# Sequential single mutations in a nanobody against an antibiotic biosynthesis monooxygenase

Target, antibiotic biosynthesis monooxygenase from Desulfobacteraceae (possibly one domain of it): MKISAVTVRVKKTFVNDFIEASKIHQADTVKEEGNLRFDFLQSLDDPTLFLFYEAYKSQADIEIHRKADSYRSWREAVDPWMSVPRVGVGYRAVAPDEGESFGYP

Starting binder, a nanobody (VHH) of 118 residues: EVQLQESGGGLVQAGGSLRLSCAASGSISSFFQTGWYRQAPGKQREVVAVILSSGTTDYVDSVKGRFTISRDNAKNTVYLQMNSLKPEDTAVYYCNVIALSPRIFVEWGKGTLVTVSS

This is the structural model for those sequences.
């Protein structure tokens, strides 16, 4: 199982546009067989700051996601709106334990 | 299916002007965003200007005040007015369109060459 937290900061004028596009991206991503979780979160303190909390069954499933036309189209749409490059950090599940219960109920 | 065709590129002296056009085979009023990008030799493609369906525009800093993006929904055409051209503006210019619903979709044009001589 592969877990990551991806931080995105967007230009102020595109915050609502980023929310609209990324809600669609989230809905598409959770349909992928290898996806366990794809949460799209906005900071309470800074409306330009977002977090994607992601979990996949394997590294191969992340590669499938990154090659998908929907992912490429989302990146092309939102890249001009980002104020800084996105930052991804990988994690290991400590609790709850890895397995089928880690995803959505 | 949407096809995009850029035109208006060519050779121009520094300080000159060009107007690029991007004609769409379908309605552009339904797209969330239309944009102009450019790729100089040996460089990555970069955004130049975007215009959203709302009318909101954004530009890369190096072209602010010199370039203007606009659209004509009746003609299904997006324009880039390029004034005060510099040799560093030399690139292949591409337009694109972005739809969000029912799914995120991007389509690119084939590009038009702009050469700015000193």
């Amino acid at each position: 199982m592969k877990i990551s937290a991806v931080t995105v900061r967007v230009k102020k004028t595109f915050v609502n546009d980023f929310i609209e596009a990324s809600k669609i991206h989230q809905a598409d991503t959770v349909k992928e067989e290898g996806n366990l979780r794809f949460d799209f979160l906005q900071s309470l303190d800074d409306p330009t700051l977002f977090l994607f909390y992601e979990a996949y069954k394997s590294q191969a499933d992340i590669e499938i996601h990154r090659k998908a036309d929907s992912y490429r189209s989302w990146r092309e749409a939102v890249d001009p709106w980002m104020s800084v490059p996105r930052v991804g950090v990988g994690y290991r599940a400590v609790a709850p334990d890895e397995g089928e219960s880690f995803g959505y109920p | 299916e949407v096809q995009l065709q850029e035109s208006g590129g060519g050779l121009v002296q520094a300080g000159g002007s060009l107007r690029l056009s991007c004609a769409a085979s379908g309605s552009i009023s339904s797209f969330f965003q239309t944009g102009w990008y450019r790729q100089a030799p040996g460089k990555q493609r970069e955004v130049v200007a975007v215009i959203l369906s709302s009318g909101t525009t954004d530009y890369v800093d190096s072209v602010k005040g010199r370039f203007t993006i606009s659209r004509d929904n009746a003609k299904n055409t997006v324009y880039l007015q390029m004034n005060s051209l510099k040799p560093e503006d030399t690139a292949v210019y591409y337009c694109n369109v972005i739809a969000l619903s029912p799914r995120i979709f991007v389509e690119w044009g084939k590009g038009t060459l702009v050469t700015v001589s000193s």

The structures and the outcomes in this note were all computed; no assay was run. Residues were numbered sequentially along each chain shown, so the nanobody numbers follow no antibody scheme.

The site on the target was built largely from helices. One group of target residues comprised Asp17, Glu20, Ala21, Ile24 and His25, and a second comprised Ser73, Trp74, Glu76, Ala77, Pro80 and Trp81. Lys11 and Phe14, in loops, completed it. The surface was therefore mixed, with greasy patches bordered by acidic side chains.

In the starting model, CDR3 covered the helices through Ile98, Leu100, Ile104 and Val106. From CDR1, Phe32 lay against Asp17 and Trp81, and Gln33 hydrogen-bonded to Trp81. In CDR2, Val50 met Pro80, Leu52 met Phe14 and Asp17, and Asp58 formed a salt bridge with Lys11. Two framework residues also took part: Val47 touched Pro80, and Trp108 hydrogen-bonded to Glu76.

Each trial was compared with the reference, meaning the best design up to that point.

## Trial 1: Leu52Met

The first mutation, Leu52Met, fell in CDR2 of the starting design. The variant was a better predicted binder and became the new reference. Leu52 had touched the target's Phe14 and Asp17; Met52 kept both and added Trp81. The longer, flexible methionine probably reached more of the aromatic surface.

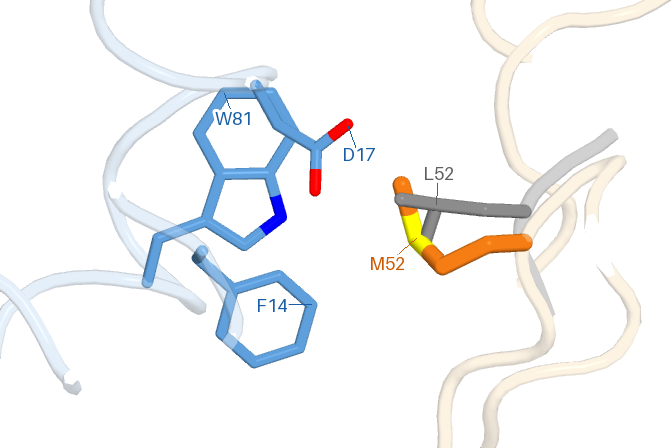
Leu52Met, with the old side chain in gray, the new one in orange and the target's Phe14, Asp17 and Trp81 in blue. Here and below, any dashes link polar atoms that lie close in one sampled model; the text follows the consensus of the predictions, so the two can differ.

## Trial 2: Ile104Glu

Ile104Glu changed a CDR3 residue. It was predicted to weaken binding by a large margin, and the reference stayed as it was. Ile104 had been set among the target's Ala21, Ile24, Ser73 and Trp74. With Glu104 the model settled on no trustworthy placement, so the new contacts could not be read. A likely reason is that a negative charge suited this mostly apolar pocket badly.

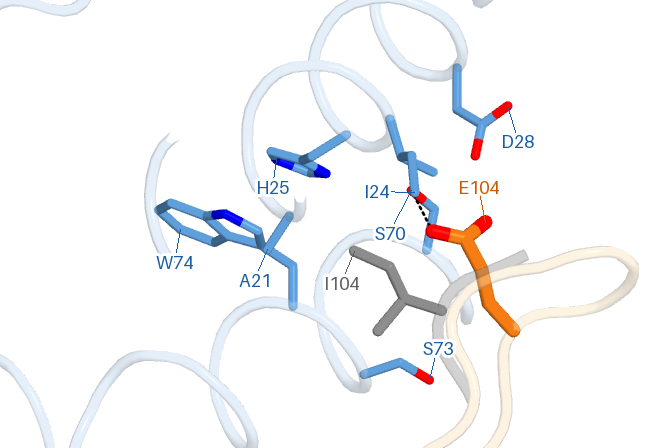
Ile104Glu, drawn with target residues including Ala21, Ile24, Ser73 and Trp74.

## Trial 3: Val106Phe

Val106Phe, also in CDR3, was far inferior by the computed score, and the reference was kept. Val106 had rested against the target's Ser73 and Glu76. No reliable arrangement of the complex was obtained for Phe106, so the contacts could not be compared. The bulk of the aromatic ring was probably too much for the space valine had filled.

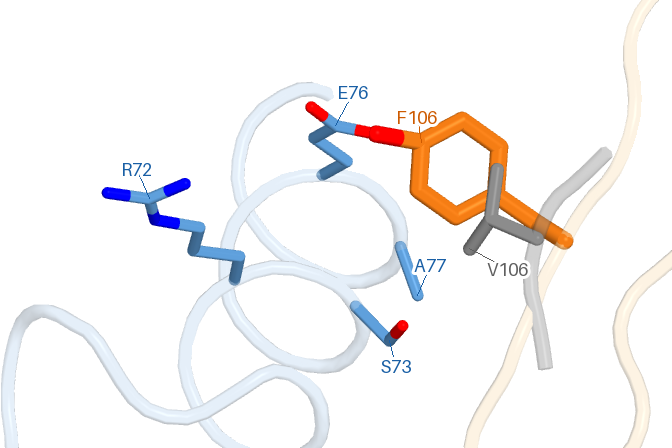
Val106Phe, drawn with the target's Arg72, Ser73, Glu76 and Ala77.

## Trial 4: Leu100Ile

Leu100Ile exchanged one branched aliphatic side chain in CDR3 for another. The predicted binding was about the same, and the reference did not change. Both residues touched the target's Glu20, Ala21 and Ile24. The two side chains are equal in size and equally greasy, which presumably explains the small effect.

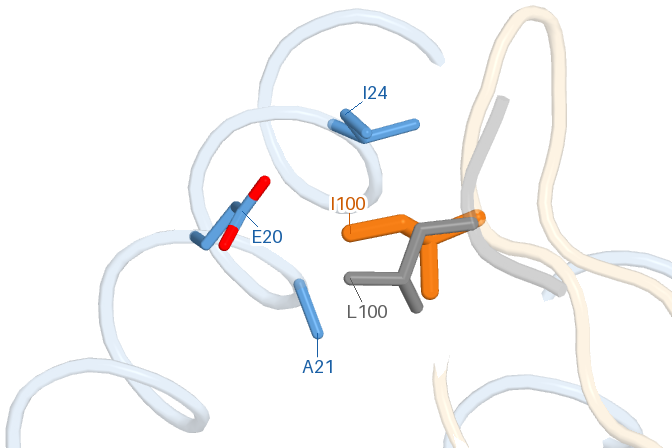
Leu100Ile, drawn with the target's Glu20, Ala21 and Ile24.

## Trial 5: Arg103Ser

Arg103Ser replaced a long, positively charged CDR3 side chain with a short polar one. The mutation was predicted to strengthen binding, and it was carried forward into the reference. Arg103 had made no lasting contact with the target, although an acidic residue, Asp28, was nearby. Ser103 hydrogen-bonded to that Asp28. A short side chain may simply have fitted better here than a long one.

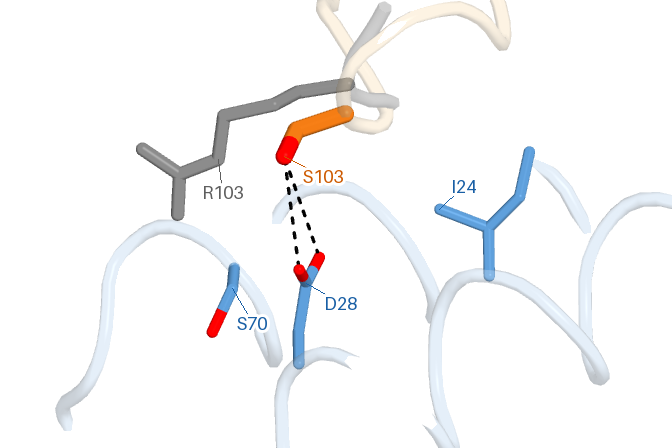
Arg103Ser, drawn with the target's Ile24, Asp28 and Ser70.

## Trial 6: Ile104Thr

Ile104Thr returned to the CDR3 position that sat among Ala21, Ile24, Ser73 and Trp74 of the target. The variant was a much poorer predicted binder, and the reference stood. Once again the modelled complex had no dependable placement, so the fate of those contacts is unknown. Threonine is branched like isoleucine but smaller and more polar, and the loss of greasy surface is the likeliest cause.

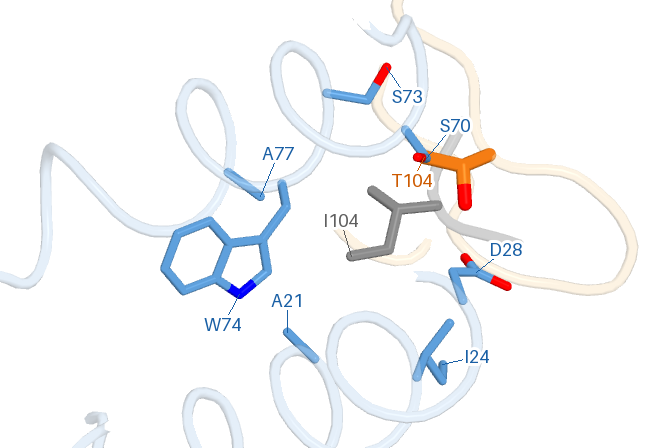
Ile104Thr, drawn with target residues including Ala21, Ile24, Ser73 and Trp74.

## Trial 7: Val50Leu

Val50Leu enlarged an aliphatic side chain in CDR2. By the computed score it was level with the reference, which was retained. Val50 had lain against the target's Pro80, and Leu50 did the same. The extra carbon brought no new contact, in keeping with the flat result.

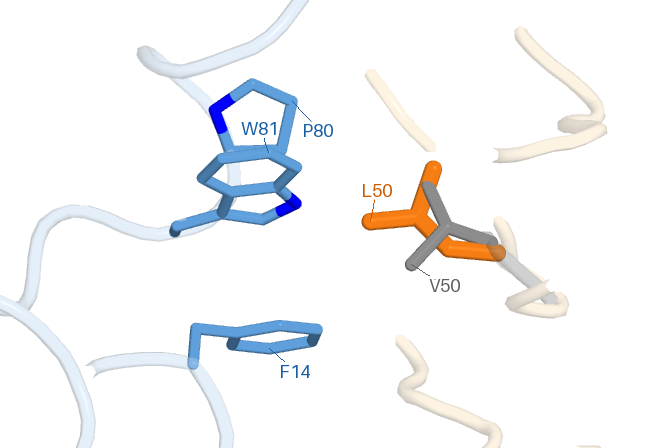
Val50Leu, drawn with the target's Phe14, Pro80 and Trp81.

## Trial 8: Ile104Leu

Ile104Leu kept the CDR3 side chain aliphatic and the same size but moved its branch point. It was a poorer predicted binder, and the reference was unchanged. Leu104 still met the target's Ser73 and Trp74 but no longer Ala21 or Ile24. Elsewhere, the binder's Phe32 gained a contact with Glu20. The altered shape probably filled the pocket less completely.

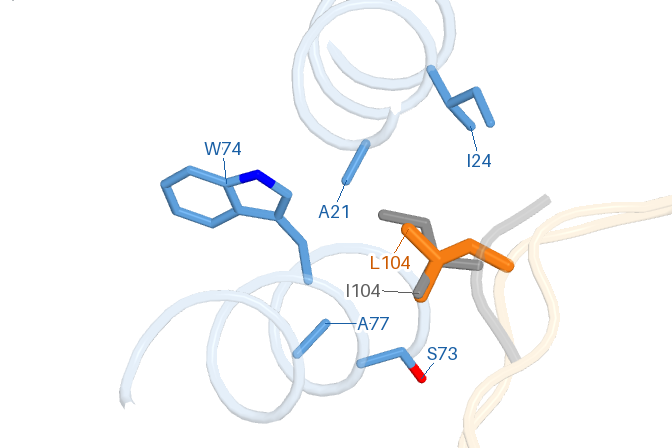
Ile104Leu, drawn with the target's Ala21, Ile24, Ser73, Trp74 and Ala77.

## Trial 9: Thr56His

Thr56His put a larger, aromatic side chain in CDR2. Predicted binding barely moved, and the reference was kept. Thr56 had only grazed the target's Phe14, whereas His56 lay against Phe14 and Thr13 and hydrogen-bonded to Thr13. These added contacts did not register as a gain, and the model offers no clear reason.

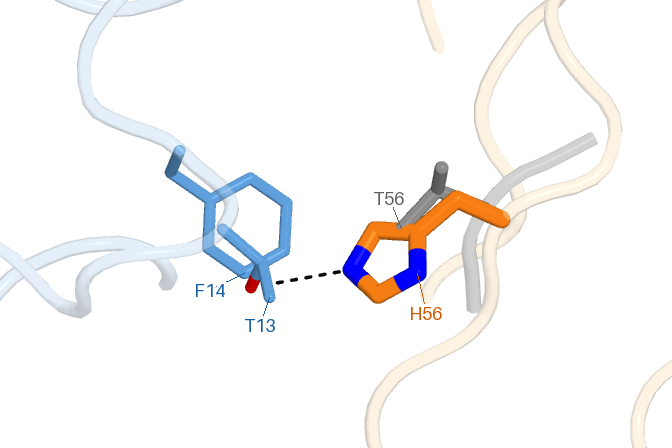
Thr56His, drawn with the target's Thr13 and Phe14.

## Trial 10: Ser103Gly

Ser103Gly removed the side chain at a CDR3 position altered earlier. The mutation was predicted to weaken binding, and Ser103 stayed in the reference. The hydrogen bond from Ser103 to the target's Asp28 disappeared, and Gly103 made no stable contact of its own. The binder's Val50 also lost Pro80, while Phe32 gained Glu20. Glycine has no side chain with which to hold Asp28, and it loosens a loop; either could have contributed.

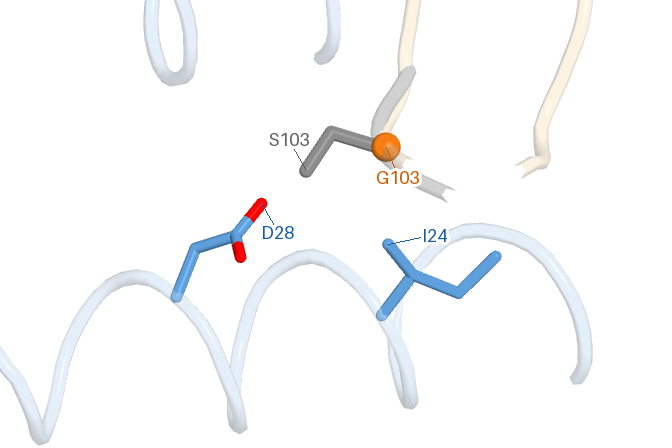
Ser103Gly, drawn with the target's Ile24 and Asp28.

## Trial 11: Ile98Val

Ile98Val trimmed one carbon from an aliphatic CDR3 side chain. The variant was superior by a wide margin in the computed score and became the new reference. Both Ile98 and Val98 rested against the target's Ala77. The change appeared next door, where the side chain of the binder's Gln33 gained a hydrogen bond to the backbone of Ala77. The smaller valine may have let the surfaces settle more closely, though the contacts alone hardly account for so large a gain.

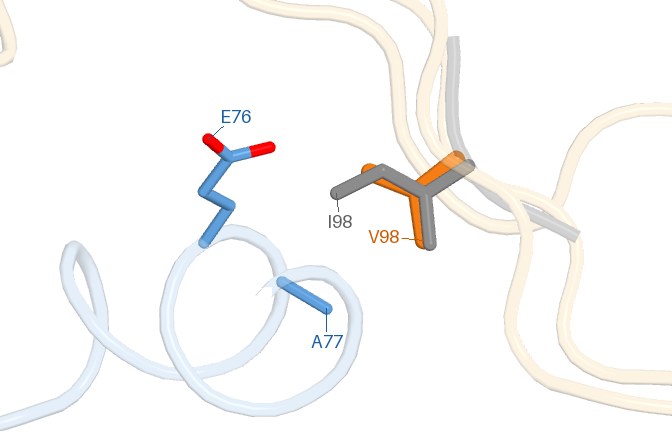
Ile98Val, drawn with the target's Glu76 and Ala77.

## Trial 12: Val106Tyr

Val106Tyr introduced an aromatic ring with a hydroxyl group in CDR3. It was a far poorer predicted binder, and the reference remained. Tyr106 still touched the target's Ser73 and Glu76, as Val106 had. Two hydrogen bonds were lost around it, however: Gln33 to the backbone of Ala77, and Trp108 to Glu76. The bulky ring probably disturbed its neighbours, as size had seemed to be the difficulty with phenylalanine.

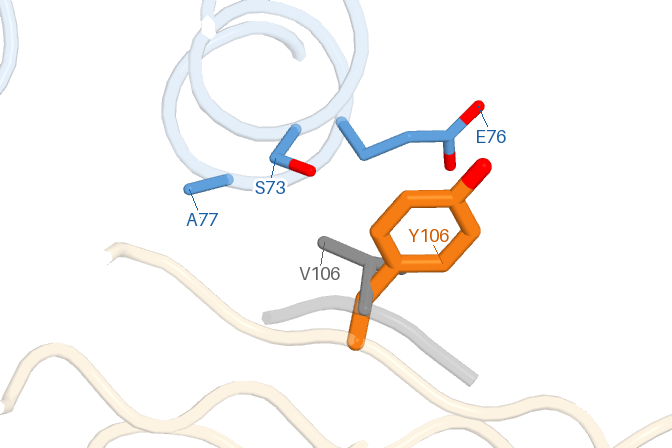
Val106Tyr, drawn with the target's Ser73, Glu76 and Ala77.

## Trial 13: Ser53Asn

Ser53Asn lengthened a polar side chain in CDR2. No real difference in predicted binding followed, and the reference was not replaced. Neither Ser53 nor Asn53 made a lasting contact with the target, which fits the neutral outcome. In the variant's model, the binder's Ser103 hydrogen-bonded to Asp28, a bond absent from the reference model.

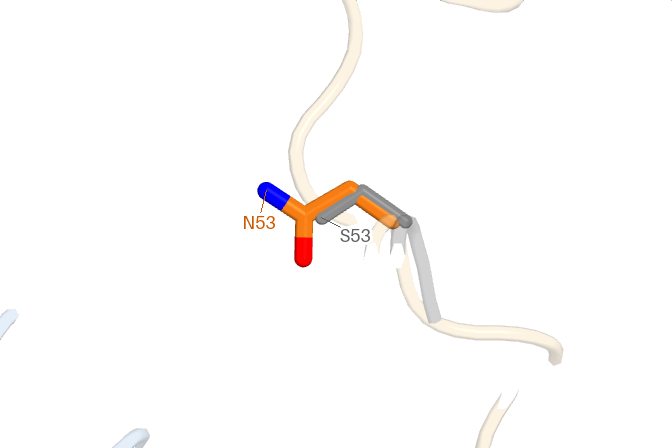
Ser53Asn, with no target residue close enough to be drawn.

## Trial 14: Val98Gly

Val98Gly stripped the side chain from the CDR3 residue facing the target's Ala77. The mutation was predicted to weaken binding severely, and the reference kept Val98. The model could not place this variant with any confidence, so its contacts were not interpretable. Losing the greasy side chain, in a loop made more flexible by glycine, is a reasonable explanation.

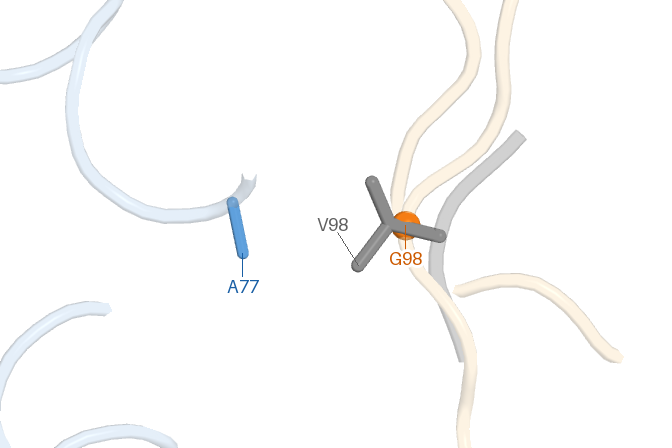
Val98Gly, with the variant laid onto the earlier design's pose beside the target's Ala77.

## Trial 15: Phe32Leu

Phe32Leu swapped an aromatic CDR1 side chain for an aliphatic one. The two designs were about equal in predicted binding, so the reference held. Phe32 had touched the target's Asp17 and Trp81; Leu32 kept only Trp81. Met52 also lost Asp17, and Gln33 lost its hydrogen bond to the backbone of Ala77, while Val106 gained Ala77. Retaining a greasy contact with Trp81 may have been enough.

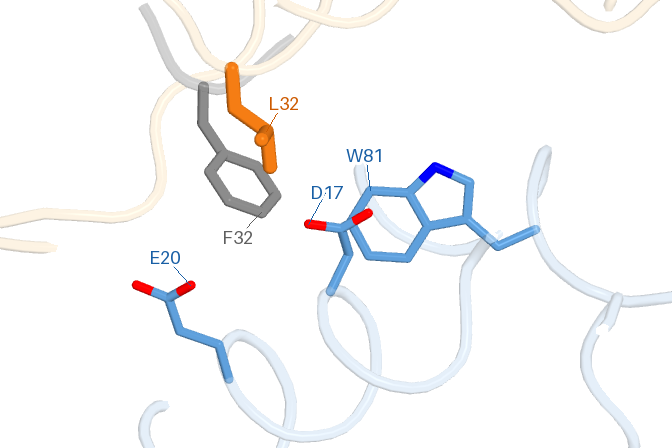
Phe32Leu, drawn with the target's Asp17, Glu20 and Trp81.

## Trial 16: Leu100Gly

Leu100Gly emptied a CDR3 position that had touched the target's Glu20 and Ala21. It was inferior by the computed score, and the reference stayed in place. Gly100 did no more than brush Ile24. Phe32 lost Asp17 as well, while Thr56 gained Phe14 and Ser103 gained a hydrogen bond to Asp28. Those gains evidently did not make up for the missing aliphatic side chain.

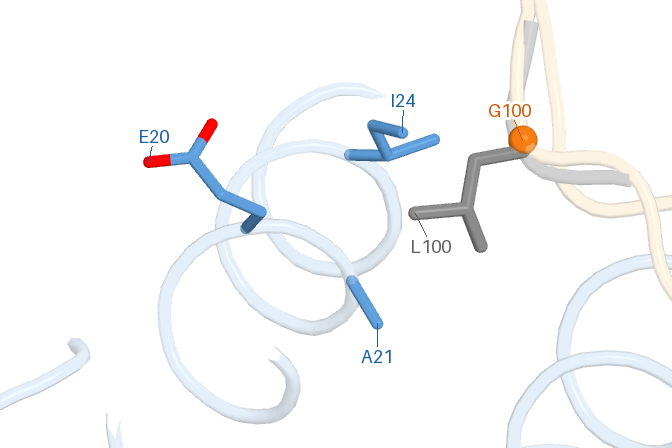
Leu100Gly, drawn with the target's Glu20, Ala21 and Ile24.

## Trial 17: Ser103Ala

Ser103Ala removed only the hydroxyl group from the CDR3 residue near Asp28. Predicted binding was essentially unchanged, and Ser103 was retained. In the reference model Ser103 came only marginally close to the target's Ile24 and Asp28, and Ala103 made no steady contact. The hydroxyl therefore appeared dispensable, and small size may matter more at this position.

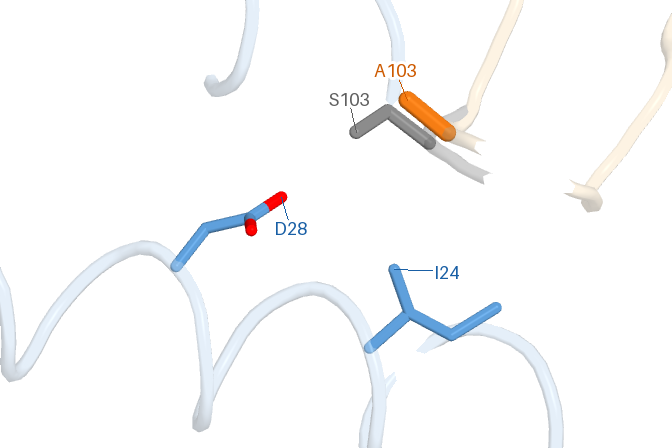
Ser103Ala, drawn with the target's Ile24 and Asp28.

## Trial 18: Val98Phe

Val98Phe placed a large aromatic ring at the CDR3 position beside Ala77. The variant was a poorer predicted binder, and the reference was kept. Phe98 touched the target's Ala77 and also Glu76, but the binder's Val106 lost its own contact with Glu76. The ring was probably too large, crowding a neighbour rather than adding useful surface.

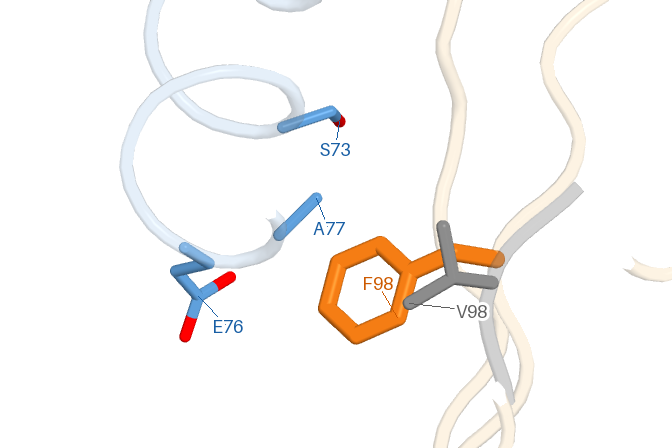
Val98Phe, drawn with the target's Ser73, Glu76 and Ala77.

## Trial 19: Ile104Leu

Ile104Leu was tried again in CDR3, this time with Val98 rather than Ile98 in the binder. It matched the reference in predicted binding and did not displace it. Leu104 now kept all four of isoleucine's target contacts, Ala21, Ile24, Ser73 and Trp74, and Val106 gained Ala77. The preserved contacts fit the neutral result; the smaller residue at 98 may have made room for leucine.

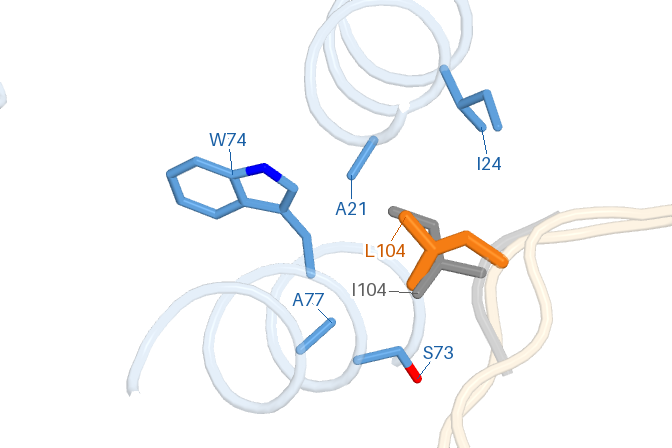
Ile104Leu in the Val98 background, drawn with the target's Ala21, Ile24, Ser73, Trp74 and Ala77.

## Best design and what the target favors

The best design carried Leu52Met, Arg103Ser and Ile98Val, and was a far better predicted binder than the starting nanobody: EVQLQESGGGLVQAGGSLRLSCAASGSISSFFQTGWYRQAPGKQREVVAVIMSSGTTDYVDSVKGRFTISRDNAKNTVYLQMNSLKPEDTAVYYCNVVALSPSIFVEWGKGTLVTVSS

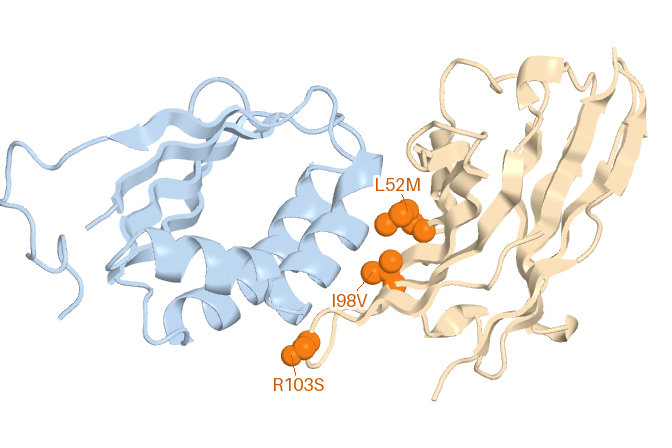
The whole final complex, with the target in pale blue, the binder in pale orange and the side chains that differ from the start as orange spheres.

The predictions favored a binder that laid a close-fitting, greasy CDR3 across the target's helices. Position 104 carried much of the interface and needed an aliphatic side chain among Ala21, Ile24, Ser73 and Trp74. Isoleucine was the safest choice, leucine depended on the background, and glutamate and threonine were strongly disfavored. Position 98, against Ala77, favored valine: isoleucine, phenylalanine and glycine all scored lower. Position 106 favored valine over the two aromatic residues tried. Position 100 accepted leucine or isoleucine but not glycine.

At position 103, near Asp28, serine and alanine scored alike and glycine scored lower, so a small side chain seemed to matter more than a hydrogen bond. In CDR2, methionine at 52 was preferred to leucine, the only alternative tried, and reached Phe14, Asp17 and Trp81. Positions 32, 50, 53 and 56 tolerated the single change made at each.

The salt bridge from Asp58 to Lys11 and the contacts of Gln33, Val47 and Trp108 persisted in the best model, but those residues were never mutated, so their importance remains untested. Overall, the predictions advise against charge or lost greasy surface at 104, aromatic bulk at 98 and 106, and glycine at 98, 100 and 103. They also caution against counting contacts: several variants gained some without any predicted benefit.